# Fitting a minibinder to a Pseudomonas fimbrial protein

The target is a type 1 fimbrial protein from Pseudomonas, possibly a single domain of it.

Target sequence: MKKTLLAIAFGLASSTAFADTGTITFAGSIKPGGTCPIDLVIPGTGTSIPRLEMGSLRAEDFPATGSKSKLVRFALKVTPGAGCVVGTQDGYVTYKPVYDTAGTKLYGLDRIDPDAAKGIALAILDRAQNYVEPNKESIAYPLDDTLPSEMDFFAHYESTANTVEPGHANVLVEYTFALK

Starting binder, a helical minibinder of 66 residues: DEQVEKVYKEIKVIIHKNKGKLTDEEKLDFLYKIGMVYNAKNLDAETKLKILRFYKKELEEVIKSR

This is the structural model for those sequences.
């Protein structure tokens, strides 16, 4: 019994790194001059979430540069009100990585984390599943004048190297919102 | 294409001016559909115009029925 339990624990410690897990934290900026309330939500439900959970990832899921994880949907919900007059304007979102870009299209992981995965970065896609490039404005999202509107996006990881090293896949992203 | 943008904006104006004649679901559905067409990368301008004009006509018919 004791030897068997120790062997099981020892075998687990020796056979695998923990599965990669990732979260994306969105930090919004509310600037003076007519910014609207924005919430990170689960699409369709409107339920606010403090961060987007990307689930578990495994290095073997990325066998070559450009390998992609499963898409995870999220939305930024715009709520019209006294300080947020939508009218017939569209919403636009710009995402800024807190750490680094990875190439022209991807958002770098938290590089302060000594246990960060390597050879992987985040992609954000618009509702048409095109890349939303770091520091560039999204496509137009038509909004309702009075109802809360969801600007839906997708996120997934992409490998940037032929071999991905397991670890934490956390990303910190700032966003800005514009009505035009 | 200027024509595509013009029709897209016209539909938004129609929705805005007629919000009392549309349900919440109808407004959001039309906004979503026109946004998908307007931003599609796999459609040329002629095809976008045909689809947007079809949505404009559907919207006008819904409004007229109220």
């Amino acid at each position: 019994m004791k030897k068997t339990l120790l062997a099981i624990a020892f075998g687990l410690a020796s056979s695998t790194a923990f599965a990669d897990t990732g979260t994306i934290t969105f930090a919004g900026s509310i600037k003076p001059g007519g910014t609207c309330p924005i919430d990170l939500v689960i699409p369709g439900t409107g339920t606010s979430i403090p961060r987007l959970e990307m689930g578990s990832l495994r290095a073997e899921d990325f066998p070559a540069t450009g390998s992609k994880s499963k898409l995870v949907r999220f939305a930024l919900k715009v709520t019209p009100g006294a300080g947020c007059v939508v009218g017939t304007q569209d919403g636009y979102v710009t995402y800024k990585p807190v750490y680094d870009t990875a190439g022209t299209k991807l958002y770098g992981l938290d590089r302060i984390d000594p246990d960060a995965a390597k050879g992987i970065a985040l992609a954000i896609l618009d509702r048409a599943q095109n890349y939303v490039e770091p520091n560039k404005e999204s496509i137009a999202y038509p909004l309702d004048d009075t109802l809360p509107s969801e600007m839906d996006f997708f996120a997934h990881y992409e490998s940037t190297a032929n071999t991905v090293e397991p670890g934490h896949a956390n990303v910190l992203v700032e966003y800005t919102f514009a009505l035009k | 294409d200027e024509q595509v943008e013009k029709v897209y904006k016209e539909i938004k104006v129609i929705i805005h001016k007629n919000k009392g004649k549309l349900t919440d679901e109808e407004k959001l559905d039309f906004l979503y559909k026109i946004g998908m067409v307007y931003n599609a990368k796999n459609l040329d301008a002629e095809t976008k115009l045909k689809i947007l004009r079809f949505y404009k006509k559907e919207l006008e018919e819904v409004i007229k029925s109220r």

The site consists mostly of target loops: Gly87 to Gln89, a patch around Arg127, and a stretch from Ile139 to Pro148. Neighbouring strands contribute residues such as Asp90. All structures and binding effects here are computed rather than measured.

Each trial makes replacements in the baseline, the best design up to that point.

## Contacts around the target's aspartates

Problem: Would I regret ordering glutamate in place of the binder's Lys12?

Solution: Probably; predicted binding gets much worse. Lys12, on helix 1, forms a salt bridge with target Asp90 and a hydrogen bond to the backbone of Thr88. The variant has no reliable modelled pose. Glutamate likely turns the attraction to Asp90 into repulsion, and it cannot donate that hydrogen bond.

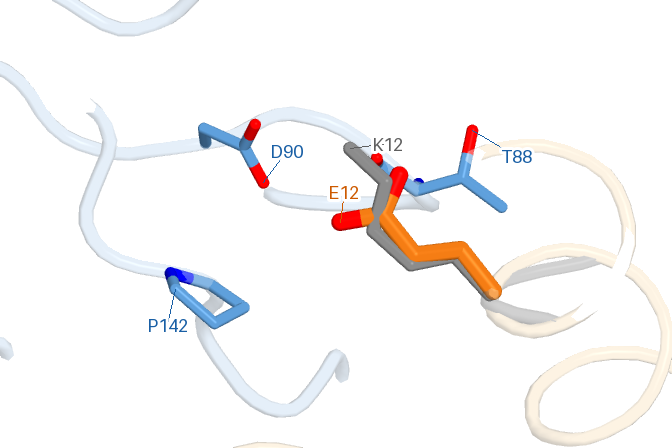
Glutamate in place of Lys12, overlaid on the earlier pose near Thr88, Asp90 and Pro142, with the old side chain gray, the new one orange and target residues blue. Only one of the repeated predictions is pictured each time, with dashes for its possible hydrogen bonds; the text goes by what most predictions agree on, which may be fewer bonds.

Problem: I'm curious: does phenylalanine in place of the binder's Leu31 hold the target more firmly than the baseline does?

Solution: No, far less firmly, by prediction. Leu31, on helix 2, rests against target Pro142 and Asp144. With phenylalanine, the binder cannot be placed with confidence. Both side chains are hydrophobic, so the spot seems sensitive to shape. Leucine stays.

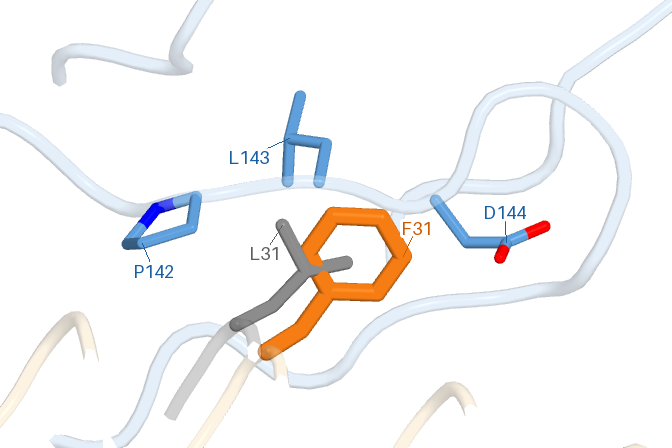
Phenylalanine in place of Leu31, beside target Pro142, Leu143 and Asp144.

Problem: How does a binder with leucine in place of Lys12, glutamate in place of Asp24 and phenylalanine in place of Leu31 compare with the baseline?

Solution: It is predicted to bind much more weakly. No dependable pose emerges. Leucine cannot make Lys12's polar bonds, and glutamate lengthens a helix 2 side chain that touches target Leu147. Phenylalanine is already costly alone, so the other replacements cannot be judged separately.

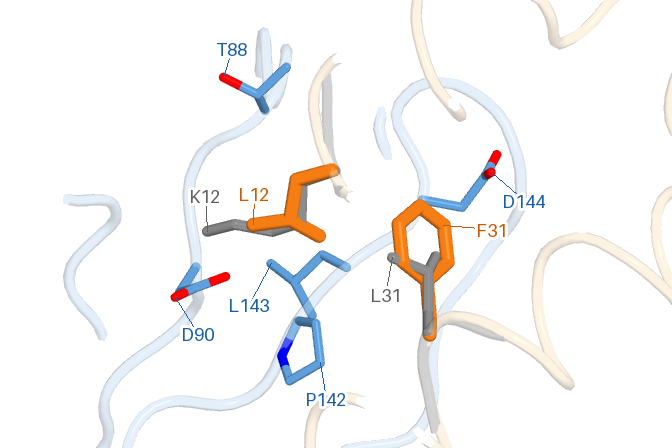
Leucine in place of Lys12 and phenylalanine in place of Leu31, overlaid on the earlier pose near target Thr88, Asp90, Pro142 and Asp144.

Problem: Do asparagine in place of Tyr8, glutamine in place of Lys27 and methionine in place of Lys41 together improve the binder, or are they a liability?

Solution: They are a large predicted liability. In the baseline, Tyr8 on helix 1 hydrogen-bonds to target Asp90, Lys27 on helix 2 pairs with target Asp144, and Lys41, in a loop, touches target Asn130. The variant's position is uncertain. Shorter reach at position 8 or lost charge at 27 could matter, but no single replacement can take the blame.

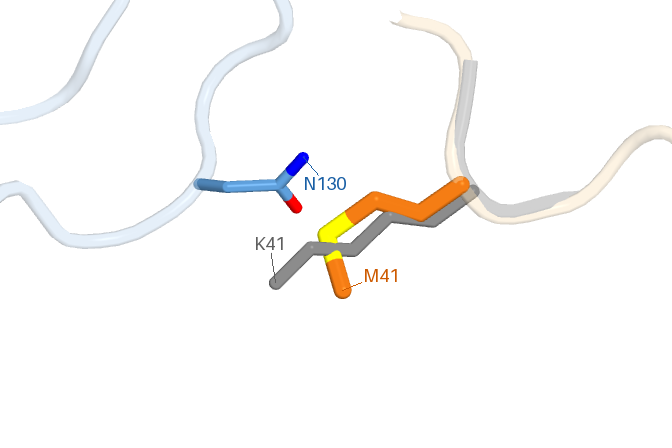
Methionine in place of Lys41, near target Asn130.

## The patch around target Arg127

Problem: Up, down or flat: where does tryptophan in place of the binder's Tyr32 send binding?

Solution: Down, in the prediction. Tyr32, on helix 2, lies against target Arg127, and aromatic rings often pair well with arginine. Tryptophan is aromatic too, but bulkier and without the hydroxyl. It yields no trustworthy pose to show which difference counts.

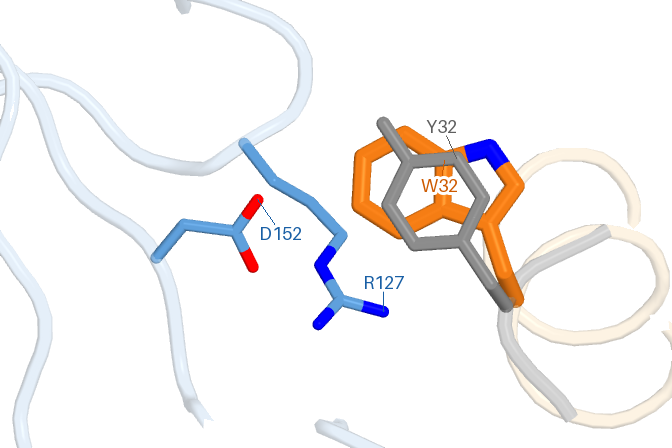
Tryptophan in place of Tyr32, near target Arg127 and Asp152.

Problem: Is tyrosine in place of the binder's Met36 an order I'd regret?

Solution: Probably; computed binding gets worse. Met36 sits a helical turn beyond Tyr32, against target Arg127 and Ala128. The variant has no convincing placement. Perhaps methionine's flexible, nonpolar chain follows this surface better than a rigid ring. The starting design remains the baseline.

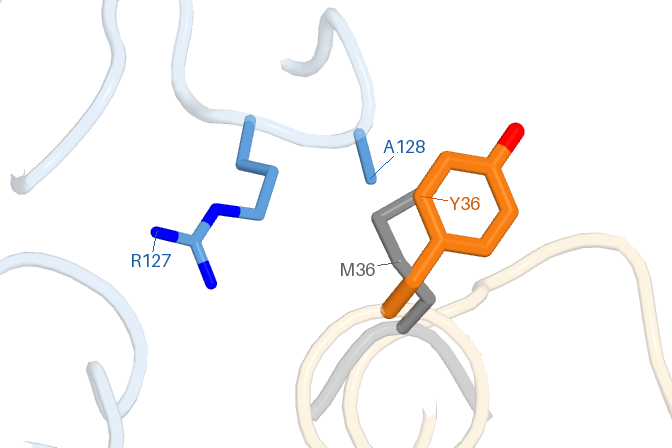
Tyrosine in place of Met36, near target Arg127 and Ala128.

## Along helix 2 and beyond

Problem: I'd appreciate some insight: does arginine in place of the binder's Lys27 give a firmer hold than the baseline has?

Solution: Yes, a far firmer predicted hold. Lysine offers a salt bridge to target Asp144. Arginine keeps it, adds a hydrogen bond to target Thr146 and leans on Leu147. Its broad guanidinium group has more hydrogen-bond donors, which plausibly lets it engage more of the loop with the same charge. The Arg27 design becomes the baseline.

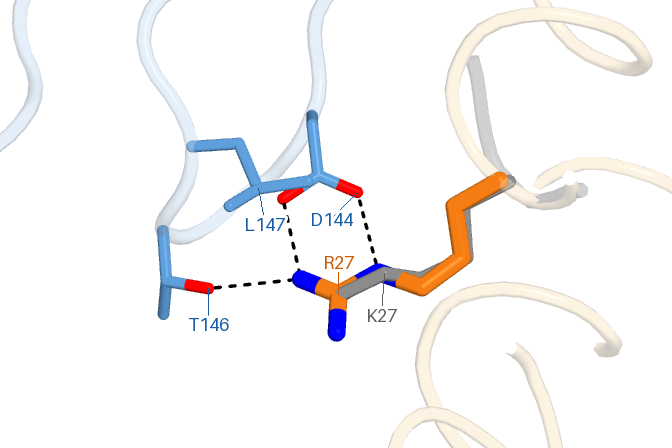
Arginine in place of Lys27, with target Asp144, Thr146 and Leu147.

Problem: How does the binder with lysine in place of Glu25 compare with this baseline?

Solution: It is expected to bind about as well. Although position 25 is on helix 2, neither side chain keeps in contact with the target, which probably explains why reversing the charge matters so little. The baseline keeps Glu25.

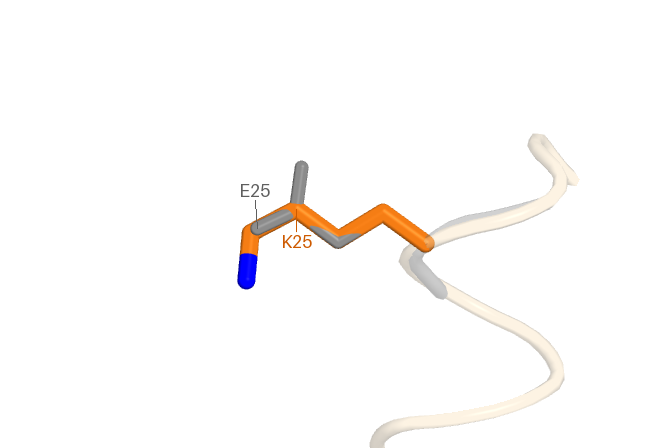
Lysine in place of Glu25, with no target residue close enough to draw.

Problem: Do glutamate in place of Lys17, serine in place of Gly35 and glutamate in place of Ile51 improve the binder, or are they a liability?

Solution: Together they improve predicted binding. Gly35, on helix 2, only grazes target Pro142. Serine nestles against both Pro142 and Arg127 and hydrogen-bonds to the arginine, while the binder's Tyr8 also gains contact with Pro142. Positions 17 and 51, on helices 1 and 3, have no lasting target contact before or after.

A small polar side chain filling a gap is an appealing explanation, but serine is not tested alone, and the glutamates could act through the fold or overall charge. All three enter the baseline.

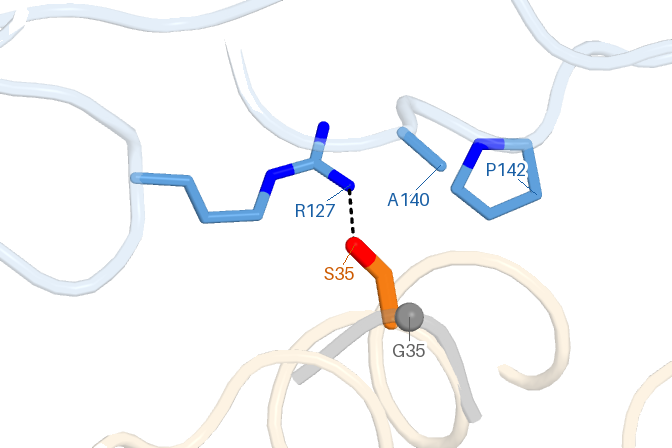
Serine in place of Gly35, with target Arg127, Ala140 and Pro142.

Problem: Up, down or flat: what does tryptophan in place of Tyr32 do to this updated binder?

Solution: Predicted binding goes down. This time the ring can be placed, and it meets target Arg127 just as tyrosine does. The contacts do not explain the loss, but tyrosine is preferred in both backgrounds.

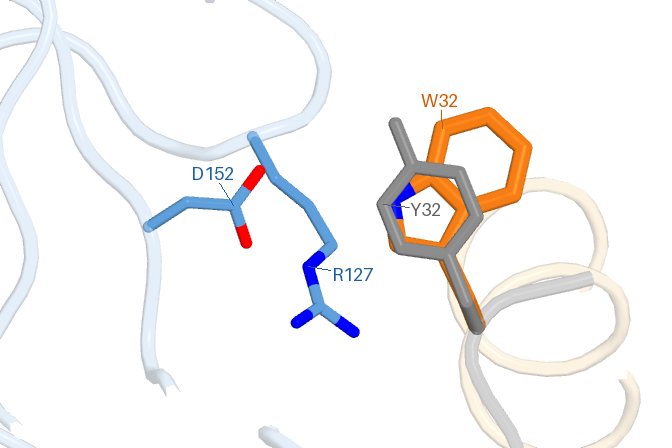
Tryptophan in place of Tyr32 in the updated binder, near target Arg127 and Asp152.

## The loop from target Ile139 to Leu147 and its surroundings

Problem: Would I regret ordering histidine in place of the binder's Asp24?

Solution: Probably; modelled binding gets much worse. Both side chains touch target Leu147, so the contacts leave the drop unexplained. Aspartate near the start of a helix can stabilize it, and this one might also help position the binder's Arg27, but both ideas are conjecture. Asp24 stays.

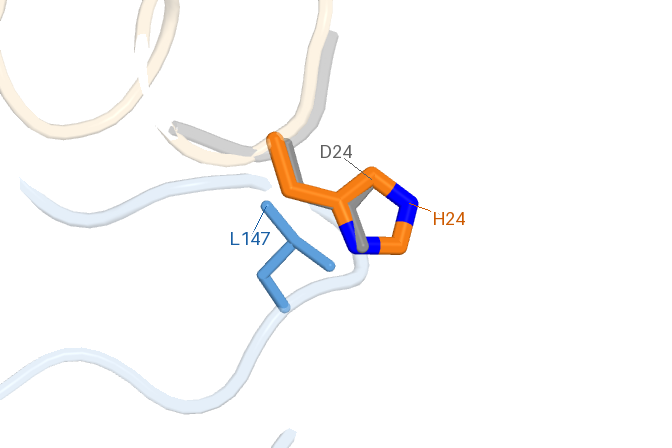
Histidine in place of Asp24, beside target Leu147.

Problem: I wonder, does the binder grip more firmly with arginine in place of His16, serine in place of Leu28 and alanine in place of Ser35?

Solution: No, its predicted grip is far weaker. In the baseline, His16 on helix 1 fits against target Gly87, Thr88 and Asp145, Leu28 on helix 2 meets target Leu147, and Ser35 bonds to target Arg127. The variant finds no credible pose. Crowding at 16, lost hydrophobic contact at 28 and the missing hydroxyl at 35 are all possible causes.

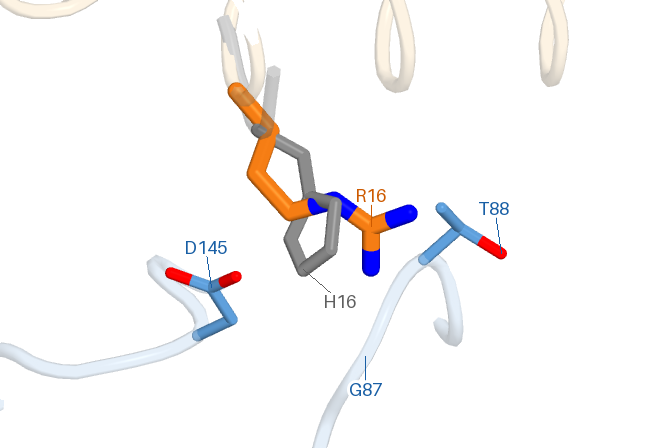
Arginine in place of His16, near target Gly87, Thr88 and Asp145.

Problem: How does the binder with glutamate in place of Lys19 compare with the baseline?

Solution: It binds much more weakly in the calculation. Lys19, on helix 1, forms a salt bridge with target Asp145, and without it the pose becomes uncertain. As at position 12, glutamate probably sets one negative charge against another, here with target Asp144 nearby too.

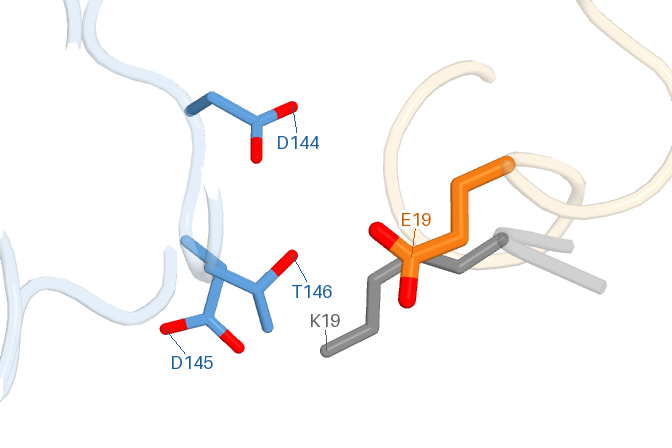
Glutamate in place of Lys19, near target Asp144, Asp145 and Thr146.

Problem: Does valine in place of the binder's Leu31 improve binding, or is it a liability?

Solution: It is a major predicted liability. In this baseline, leucine lies along target Pro142, Leu143 and Asp144; valine gives no reliable placement. Valine is shorter and less suited to helices. Since the larger phenylalanine also fares badly, leucine's particular size and shape seem to matter.

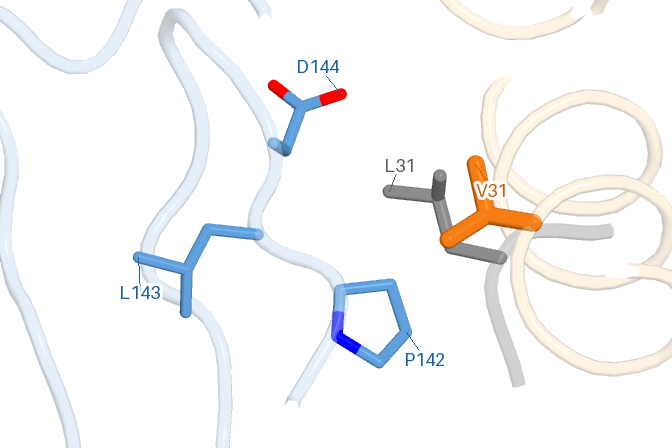
Valine in place of Leu31, near target Pro142, Leu143 and Asp144.

## Across the binding face

Problem: Up, down or flat: how do leucine in place of Tyr8, arginine in place of Met36 and proline in place of Asn39 affect the binder?

Solution: Sharply down, by prediction. Leu8 loses tyrosine's contacts with target Asp90 and Pro142. Arg36 still touches target Arg127, bringing like charges together. Pro39, on helix 2, keeps contact with target Ile139 but gives up asparagine's hydrogen bond to the Ala140 backbone, instead touching Ala128 and bonding through its backbone to Asn130.

Elsewhere, the binder's Tyr38 picks up the bond to target Ala140 and rests on Ala140 and Pro142, while Lys12 loses its bond to target Thr88. The new contacts apparently fail to compensate, though the replacements cannot be weighed individually.

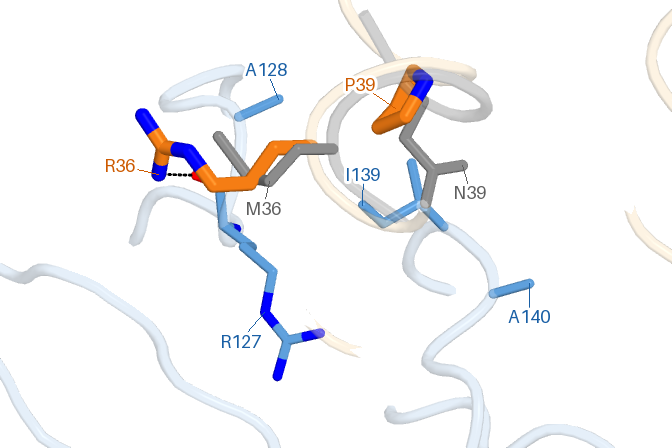
Proline in place of Asn39 and arginine in place of Met36, with target Arg127, Ala128, Ile139 and Ala140.

Problem: Would I regret ordering a binder with alanine in place of Lys12, tyrosine in place of Lys19 and isoleucine in place of Leu31?

Solution: Probably; expected binding gets much worse. The variant cannot be confidently positioned. It gives up the charges that pair with target Asp90 and Asp145, and changes the branching of the side chain beside target Pro142. Any of these could contribute, and none is kept.

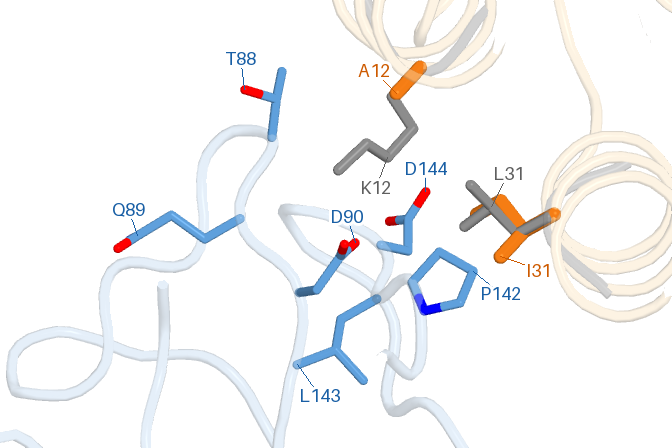
Isoleucine in place of Leu31 and alanine in place of Lys12, overlaid on the earlier pose near target Thr88, Asp90, Pro142 and Asp144.

## What this target wants from a binder

The best design comes from trial 9 and differs from the start at Glu17, Arg27, Ser35 and Glu51. It has a confidently modelled interface and is predicted to bind far better than the starting binder.

Final sequence: DEQVEKVYKEIKVIIHENKGKLTDEERLDFLYKISMVYNAKNLDAETKLKELRFYKKELEEVIKSR

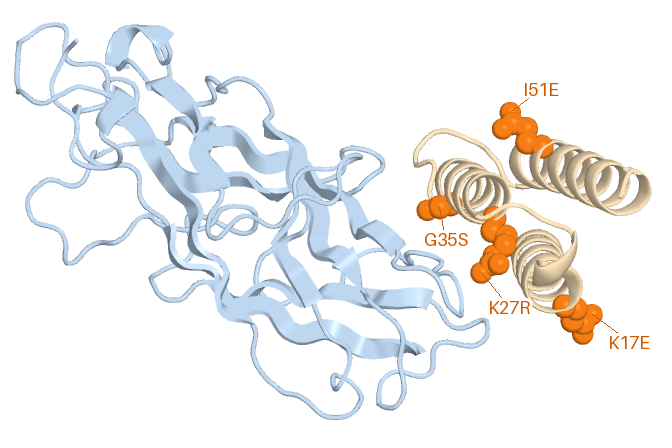
The final complex, with the target pale blue, the binder pale orange and side chains that differ from the start as orange spheres.

The predictions favor positive side chains facing the target's aspartates: binder Lys12 at Asp90, Lys19 at Asp145 and Arg27 at Asp144, where arginine also reaches Thr146 and Leu147. They favor binder Leu31 against target Pro142 to Asp144, Asp24 beside target Leu147, and Tyr32 and Met36 against target Arg127.

The binder's small, polar Ser35 also appears to suit target Arg127, though it is only tested alongside other changes. The same caution applies to binder Tyr8, His16, Leu28, Asn39 and Lys41, which complete the interface.

The predictions argue against glutamate at binder positions 12 and 19, histidine at 24, bulkier rings at 32 and 36, and either phenylalanine or valine at 31.